Designing an antibody against a DUF1292 protein

The target is a DUF1292 domain-containing protein from Bacillaceae.

Target sequence: MKNHRYLLKDDFQAEDLAEDLKVQLEVNRFDNYTITPVASRNELIVQVPDAAGDLEDTVDQFMVDYHKGKMLE

Starting antibody Fv, with each chain numbered sequentially: VH: EVQLVQSGAEVKKPGESLKISCKGSGYNFTNYFIGWVRQMPGKGLEWMGLIHPNTGITEYSPSFQGQVTISADKSITTAYLQWSSLKASDTAMYYCARVFIGRRYLLDSWGQGTLVTVSS VL: DIVMTQTPLSSPVTLGQPASISCRSSQSLLYKYGRNYLSWLQQRPGQPPRLLIYEASKRDSGVPDRFSGSGAGTDFTLKISRVEAEDVGVYYCMQNLHYPPTFGGGTKVEIK

In silico complex, binder last:
């Protein structure tokens, strides 16, 4: 299992993003992952299997797309 | 950047078939739905349906079930909207849009539109 | 299907003055974590729709801050604090919580 740590911009709530990412992954039929919001540090931790390249790419793309509507300058 | 590029305008006669396209780029095409929206001349927006390109699963608005076919070819990152027999009432602008399902049915990127004119 | 009702149908506005558009849904759009799944789209003349506001009040990237959204549950408002010439077009509210997503009838903003 690998851990990916995502720092969220101040505009985003870790629990909201975690729920939204969960929906994105479920609809795309990914499994064998864990999403942990860390509200105190405004972070998201995503645990994935060691050989989960498609899942990793999907999470990375989601983070890019998610911040698109919240990025101010 | 996310782009949805649609095929060009079409002029058709009633009874003819038609397949229009929407090519996505700048993102992982198979992880987002593609939706289709109709806008009749001078009218508002109407939801037609969507496709999940990775699985081929479609869901239609009740008003459009059986009237059109939505499909995709993920190998060329393209979604399609298809009529087997056009009617004059099919004259409209047709948009594709990317559905960011993580934010529910949010239509966060739109194609430029394909004008379909059907005249007898 | 959730019915979305927009008022007014047309909003002629003097350049530099505010505009306000109302949208009402037939069902609550409030969901988990206090989030309201109401979007606003802008369609300038001859252009495709563009996402303007999501989750009732959040501006999409590149949207000027003169656009603001508010409301909750079934009642929502889009405001343009100072209308510019480039703001002419039709504005649609859209619920994106339940399938199928549904659109309001549109409000035409024009300069008088």
């Amino acid at each position: 299992m690998k851990n990916h740590r995502y720092l969220l911009k101040d505009d985003f709530q870790a629990e909201d993003l975690a729920e939204d990412l969960k929906v994105q992954l479920e609809v795309n039929r990914f499994d064998n992952y864990t999403i942990t919001p860390v509200a105190s540090r405004n972070e998201l931790i995503v645990q994935v299997p060691d050989a989960a390249g498609d899942l990793e790419d999907t999470v990375d793309q989601f983070m890019v797309d998610y911040h698109k509507g919240k990025m101010l300058e | 950047e996310v782009q949805l590029v649609q095929s060009g305008a079409e002029v058709k006669k009633p009874g003819e078939s038609l397949k229009i396209s929407c090519k996505g780029s700048g993102y992982n095409f198979t992880n987002y739905f593609i939706g289709w929206v109709r806008q009749m001349p001078g009218k508002g927006l109407e939801w037609m349906g969507l496709i999940h390109p990775n699985t081929g699963i479609t869901e239609y608005s009740p008003s459009f079930q059986g009237q059109v076919t939505i499909s995709a070819d993920k190998s060329i990152t393209t979604a399609y909207l298809q009529w087997s027999s056009l009617k004059a009432s099919d004259t409209a602008m047709y948009y594709c849009a990317r559905v960011f399902i993580g934010r529910r049915y949010l239509l966060d990127s739109w194609g430029q539109g394909t004008l379909v004119t059907v005249s007898s | 299907d959730i019915v979305m009702t927009q008022t007014p149908l047309s909003s002629p506005v003097t350049l530099g003055q505010p505009a306000s558009i109302s949208c009402r849904s037939s069902q609550s759009l409030l969901y988990k974590y206090g989030r309201n799944y109401l979007s606003w789209l802008q369609q300038r003349p001859g252009q495709p729709p563009r996402l303007l506001i999501y989750e009732a009040s959040k501006r999409d990237s590149g949207v000027p801050d003169r656009f603001s959204g508010s409301g909750a549950g079934t009642d929502f408002t889009l405001k343009i604090s100072r209308v510019e010439a480039e703001d002419v077009g039709v504005y649609y509210c859209m619920q994106n919580l339940h399938y199928p997503p549904t659109f309001g009838g549109g409000t035409k903003v024009e300069i008088k």

All structures and binding outcomes here are computed predictions, and none has been checked by experiment.

1. Problem: Do heavy N31S in CDR-H1 and heavy F100Y in CDR-H3 make binding better, worse or the same as in the starting design? Solution: Far worse, by prediction. Heavy Asn31 hydrogen-bonds to target Gln24, Asn28 and Thr58, while heavy Phe100 rests against target Gln24, Phe62, Asp65 and Tyr66. Serine has less reach, and tyrosine adds a hydroxyl that may not fit. The variant cannot be placed reliably on the target, and neither change can be blamed alone.

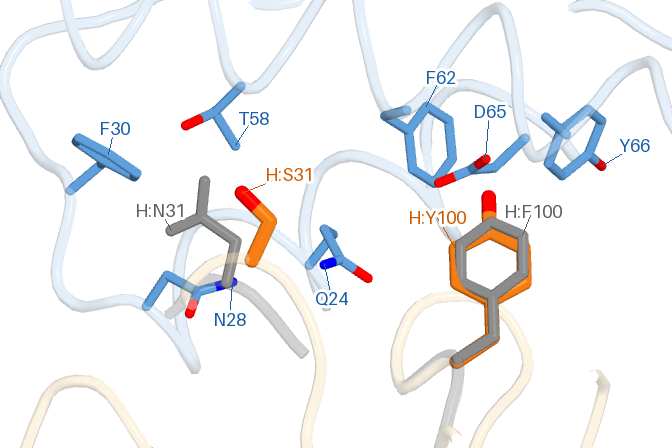
Heavy F100Y and N31S are overlaid on the earlier pose near target Asn28, Phe62 and Tyr66, with old side chains gray, new ones orange and target residues blue. The close-ups each come from a single predicted structure, whose polar contacts are dashed; the text follows the consensus of the predictions, so the two can differ.

2. Problem: Should heavy R104V, in CDR-H3, go into the affinity-maturation round? Solution: No; it is predicted to undermine binding badly. Heavy Arg104 has no stable contact with the target, and the variant's binding position is uncertain, so contacts do not explain the loss. Perhaps a positive charge helps near this acidic surface.

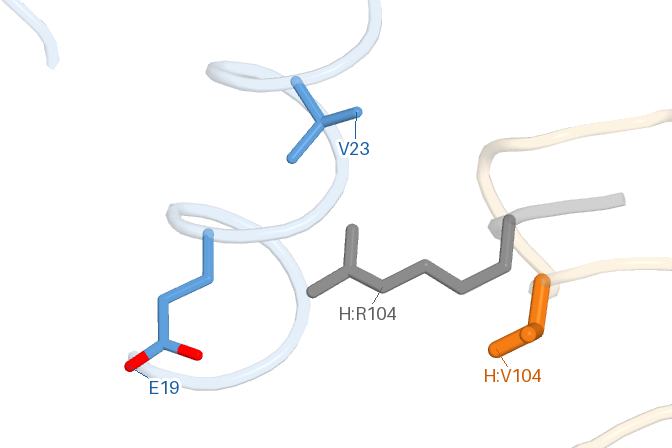
Heavy R104V is shown with target Glu19 and Val23.

3. Problem: True or false: heavy F100Q changes binding very little. Solution: False; predicted binding deteriorates sharply. The ring of heavy Phe100 lies against a patch that includes target Phe62 and Tyr66, and with glutamine no dependable complex emerges. A flexible, polar amide is probably a poor substitute among aromatic neighbours. The starting design remains the current lead.

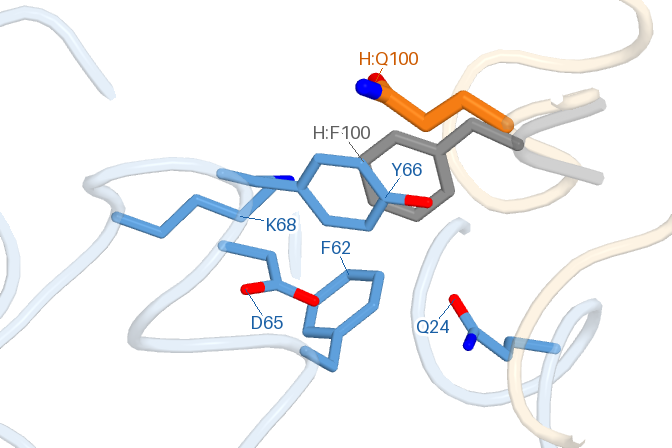
Heavy F100Q is shown with target Gln24, Phe62, Asp65 and Tyr66.

4. Problem: Is a variant with heavy T58I in CDR-H2 and heavy I101P in CDR-H3 better, worse or the same as the current lead? Solution: Better, in the model, and both changes carry forward. Heavy Ile101 touches target Val27, whereas proline meets both Gln24 and Val27, and heavy His52 gains packing against target Asn28. Heavy position 58 makes no lasting contact with either side chain. Proline may stiffen the loop in a useful shape, though the trial does not separate the two changes.

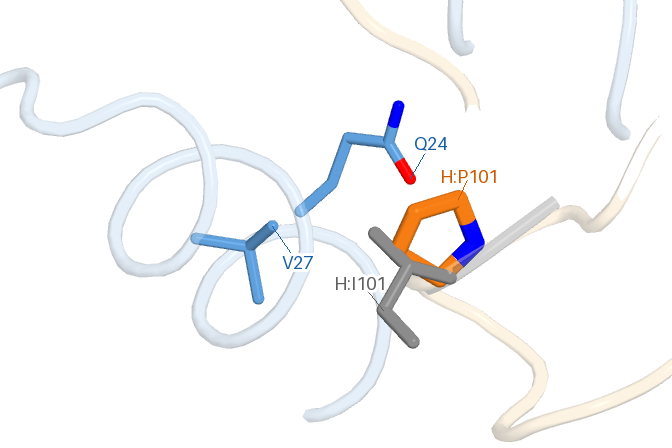
Heavy I101P is shown with target Gln24 and Val27.

5. Problem: Should light R35I in CDR-L1 and light P101L in CDR-L3 be adopted? Solution: No; binding is expected to suffer greatly. Light Arg35 leans on target Asp16 and forms a salt bridge with Asp20, which isoleucine cannot make. Light Pro101 has no persistent target contact but may shape its own loop. With no trustworthy structure for the variant, the cause stays open.

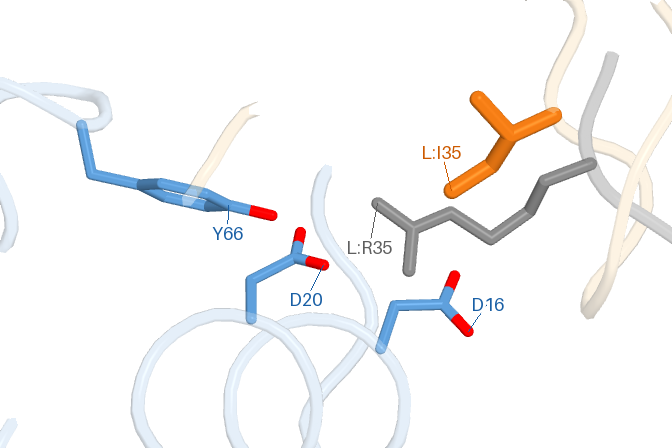
Light R35I is shown with target Asp16, Asp20 and Tyr66.

6. Problem: True or false: heavy R103H in CDR-H3, with light R35I and Y37A in CDR-L1, makes little difference. Solution: False; predicted binding improves, and all three join the current lead. Heavy His103 keeps arginine's packing and hydrogen bond with target Tyr66, adds packing against Phe12, and bonds through its own backbone to Asp20. Light Ile35 still meets target Asp16 but gives up the Asp20 salt bridge, and light Ala37 loses tyrosine's faint touch on Asp20. The antibody shifts, gaining light-chain hydrogen bonds to target Gln13 and Glu19 while shedding some heavy-chain contacts with Gln24 and Val27. No single change can take the credit, but that salt bridge appears dispensable in this setting.

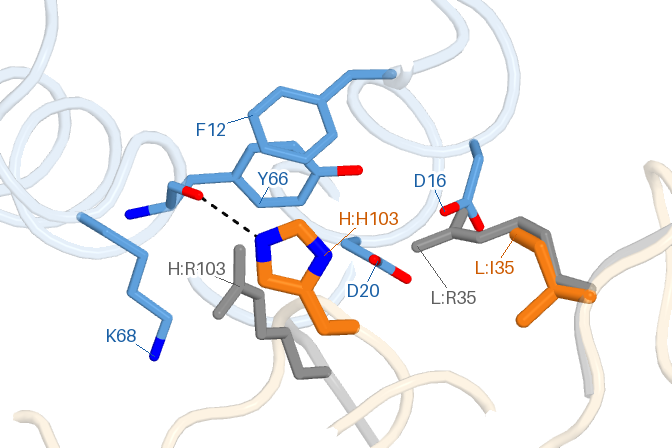
Heavy R103H and light R35I are shown near target Phe12, Asp16, Asp20 and Tyr66, with the old binder overlaid on the new pose.

7. Problem: Is heavy H103Y better, worse or the same for binding? Solution: Far worse, as computed. Tyrosine holds none of histidine's contacts with target Phe12, Asp20 and Tyr66, and the light chain's hydrogen bonds to target Gln13 and Glu19 also disappear. The larger ring probably cannot fit where histidine sits.

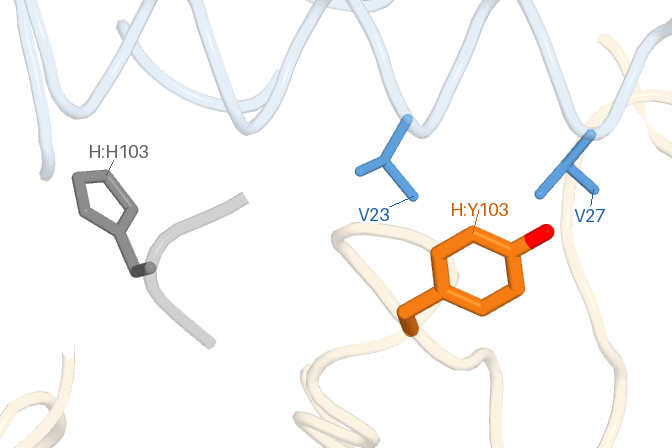
Heavy H103Y is shown near target Val23 and Val27, with the old binder overlaid on the new pose.

8. Problem: Should heavy T30F and F33I in CDR-H1, plus heavy R98D in CDR-H3, go forward? Solution: No; they are predicted to weaken binding severely. In the current lead, heavy Thr30 grazes target Asn28, heavy Phe33 covers target Val27, and heavy Arg98 forms a salt bridge with target Asp65. Aspartate would set one negative charge against another, a plausible culprit, but the changes come together and the variant has no reliable placement.

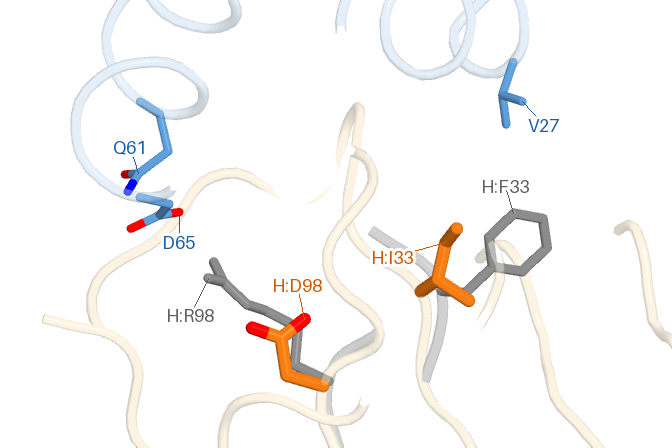
Heavy R98D and F33I are overlaid on the earlier pose near target Val27, Gln61 and Asp65.

9. Problem: True or false: heavy P101N leaves binding much as it is. Solution: False; modelled binding deteriorates. Heavy Pro101 sits against target Gln24 and Phe62, while asparagine only brushes Gln24 and Val27. Heavy His103 also loses target Phe12 and Asp20. New salt bridges elsewhere, to target Lys68 and Asp20, do not make up the difference, suggesting that nonpolar packing matters here.

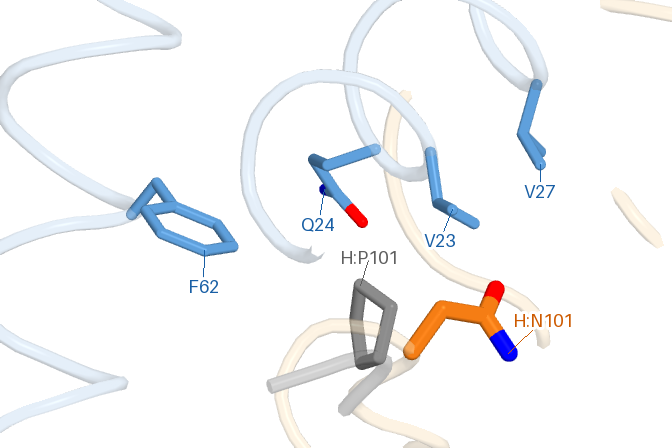
Heavy P101N is shown with target Val23, Gln24, Val27 and Phe62.

10. Problem: Are heavy F100R and H103R together better, worse or the same as the current lead? Solution: Far worse, the model predicts. The two original rings between them contact target Phe12, Phe62 and Tyr66, and the double-arginine variant finds no convincing way to dock. Long, charged side chains probably suit this aromatic patch less well, although their separate costs are unknown.

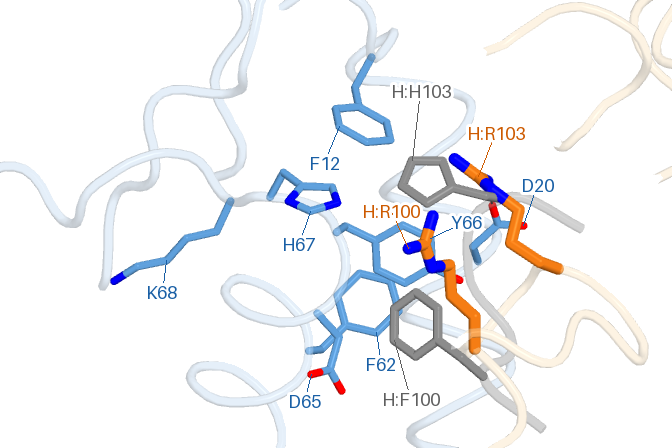
Heavy H103R and F100R are shown with target Phe12, Phe62, Asp65 and Tyr66.

11. Problem: Do heavy G102R and Y105V in CDR-H3, with light K32H in CDR-L1, belong in the maturation round? Solution: No; predicted binding falls steeply. Where glycine only skims the surface, heavy Arg102 presses against target Phe12 and Tyr66, and heavy His103 loses both partners. Heavy Val105 drops a marginal contact with target Val23, and light His32 turns the salt bridge with target Glu19 into a hydrogen bond. Arginine may be crowding out its neighbour, but any of the three could contribute.

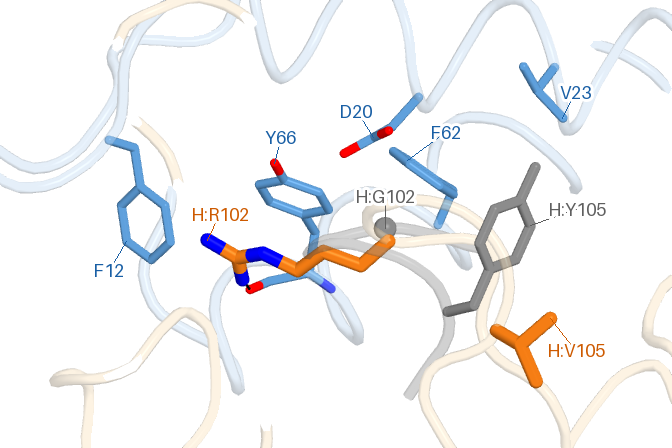
Heavy G102R and Y105V are shown with target Phe12, Val23 and Tyr66.

12. Problem: True or false: compared with the current lead, heavy P101L changes binding very little. Solution: False; predicted binding improves greatly, and leucine is kept. It retains proline's contact with target Gln24 and trades Phe62 for Val23, while the backbone of heavy Arg104 gains a hydrogen bond to target Asp20. The light chain loses hydrogen bonds to target Gln13 and Glu19, but light Glu55 no longer sits near the like charge of target Asp16. Leucine's branched, nonpolar tip likely suits the valine on this target helix.

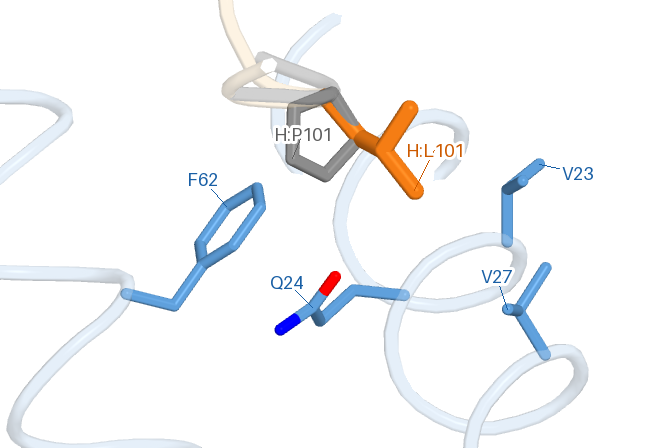
Heavy P101L is shown with target Val23, Gln24, Val27 and Phe62.

13. Problem: Is the combination of heavy N31H, L101F and H103R better, worse or the same? Solution: Far worse, by computation. Heavy His31 loses the hydrogen bond to target Thr58 but adds bonds to Asn28 and Asp54 and packing against Phe30. Heavy Phe101 keeps target Val23 and swaps Gln24 for Val27. Heavy Arg103 holds target Tyr66 but loses Phe12 and Asp20, and heavy Arg104 also lets go of Asp20. The losses in CDR-H3 may outweigh the new contacts in CDR-H1.

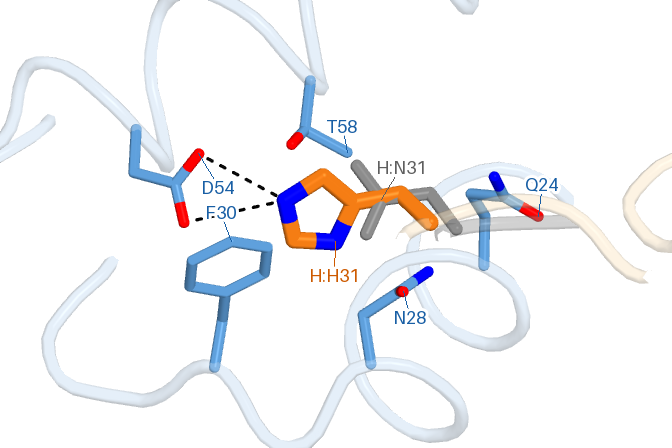
Heavy N31H is shown with target Asn28, Phe30, Asp54 and Thr58.

14. Problem: Should heavy H103I be taken forward? Solution: No; it is expected to damage binding heavily. Isoleucine still touches target Tyr66, but histidine's hydrogen bond to that residue's backbone is gone, as is its contact with Phe12. Both backbone bonds from heavy positions 103 and 104 to target Asp20 vanish too. Hydrophobic bulk alone seems insufficient here.

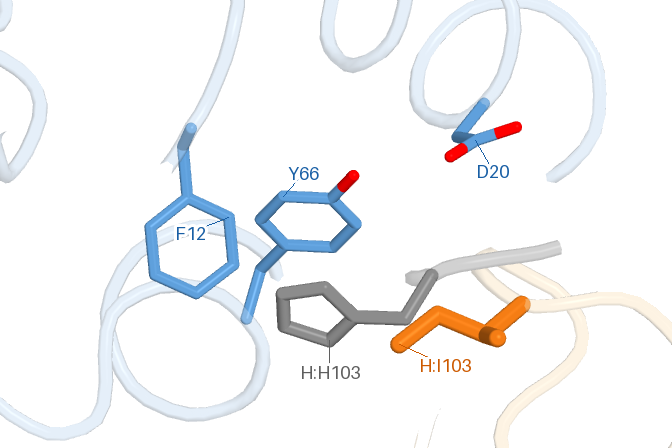
Heavy H103I is shown with target Phe12, Asp20 and Tyr66.

15. Problem: True or false: heavy N31L has little effect on binding. Solution: True; predicted binding is about the same, and the current lead keeps asparagine. The hydrogen bonds to target Gln24 and Asn28 come from the antibody's backbone, so leucine preserves them. It also packs against target Thr58, which may offset the lost hydrogen bond to that residue.

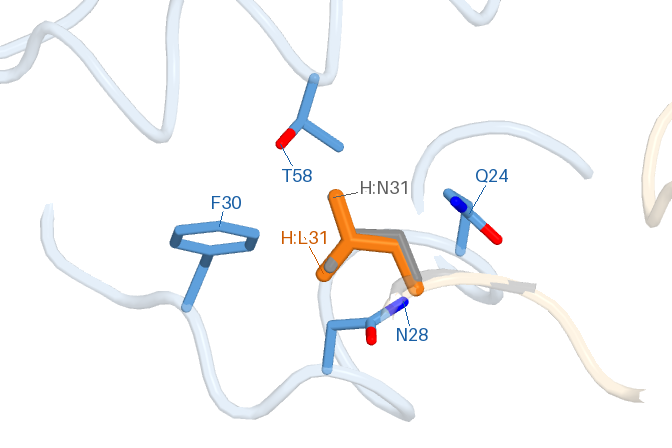
Heavy N31L is shown with target Gln24, Asn28 and Thr58.

16. Problem: Are heavy N31Q and F100L, with light Y54I in the framework, better, worse or the same as the current lead? Solution: Far worse, according to the prediction. Heavy Gln31 preserves asparagine's contacts, so suspicion falls on the other changes. Heavy Leu100 keeps target Tyr66 but loses Phe62 and Asp65, and light Ile54 no longer reaches target Lys68. Heavy His103 also parts from target Phe12 and Asp20, suggesting a wider disturbance of the loop.

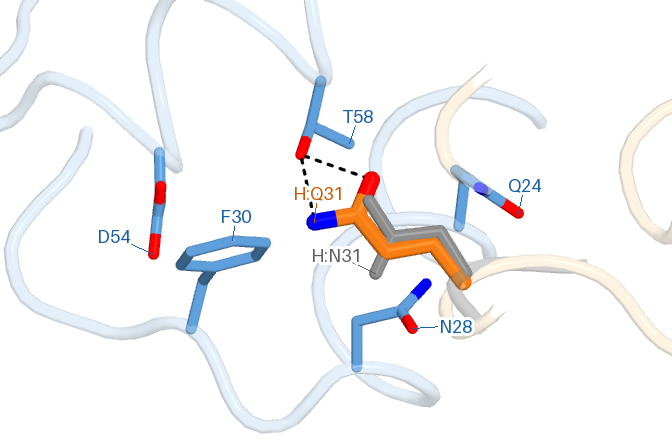
Heavy N31Q is shown with target Gln24, Asn28 and Thr58.

The best design overall comes from trial 12 and is predicted to bind far better than the start. Relative to the starting sequence, it carries heavy T58I, I101L and R103H, with light R35I and Y37A.

Final design: VH: EVQLVQSGAEVKKPGESLKISCKGSGYNFTNYFIGWVRQMPGKGLEWMGLIHPNTGIIEYSPSFQGQVTISADKSITTAYLQWSSLKASDTAMYYCARVFLGHRYLLDSWGQGTLVTVSS VL: DIVMTQTPLSSPVTLGQPASISCRSSQSLLYKYGINALSWLQQRPGQPPRLLIYEASKRDSGVPDRFSGSGAGTDFTLKISRVEAEDVGVYYCMQNLHYPPTFGGGTKVEIK

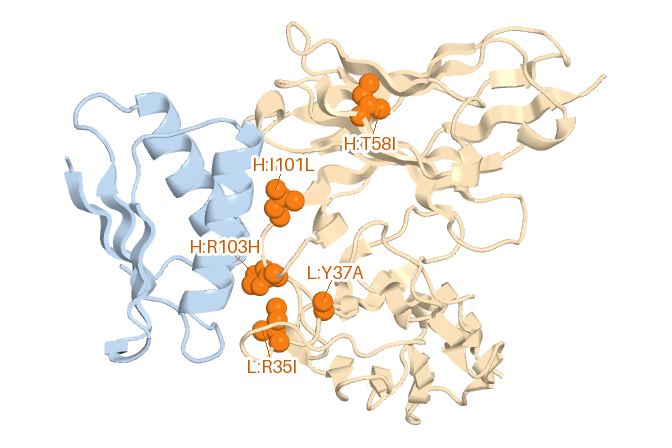
The whole final complex shows the target in pale blue and the binder in pale orange, with side chains that differ from the start as orange spheres.

What does this target want from a binder? The predictions favor a CDR-H3 that fits its aromatic patch and the neighbouring helix. That means phenylalanine at heavy 100 against target Phe62 and Tyr66, and an aliphatic side chain at heavy 101, with leucine the best tried, against target Val23 and Gln24. At heavy 103 they favor histidine, a compact ring that can both pack and hydrogen-bond beside target Phe12 and Tyr66.

Around this core, the favored model places heavy Phe33 and His52 over target Val27. It also pairs opposite charges: heavy Arg98 with target Asp65, light Lys32 with target Glu19, and light Asp60 with target Lys68. None of these supporting residues is tested alone. Heavy 31 bonds largely through its backbone and accepts either asparagine or leucine.

The predictions argue against polar amides at heavy 100 or 101, tyrosine or isoleucine at heavy 103, and valine in place of heavy Arg104. More tentatively, because the evidence comes from combined changes, they favor keeping heavy 102 small and keeping negative charge away from heavy 98.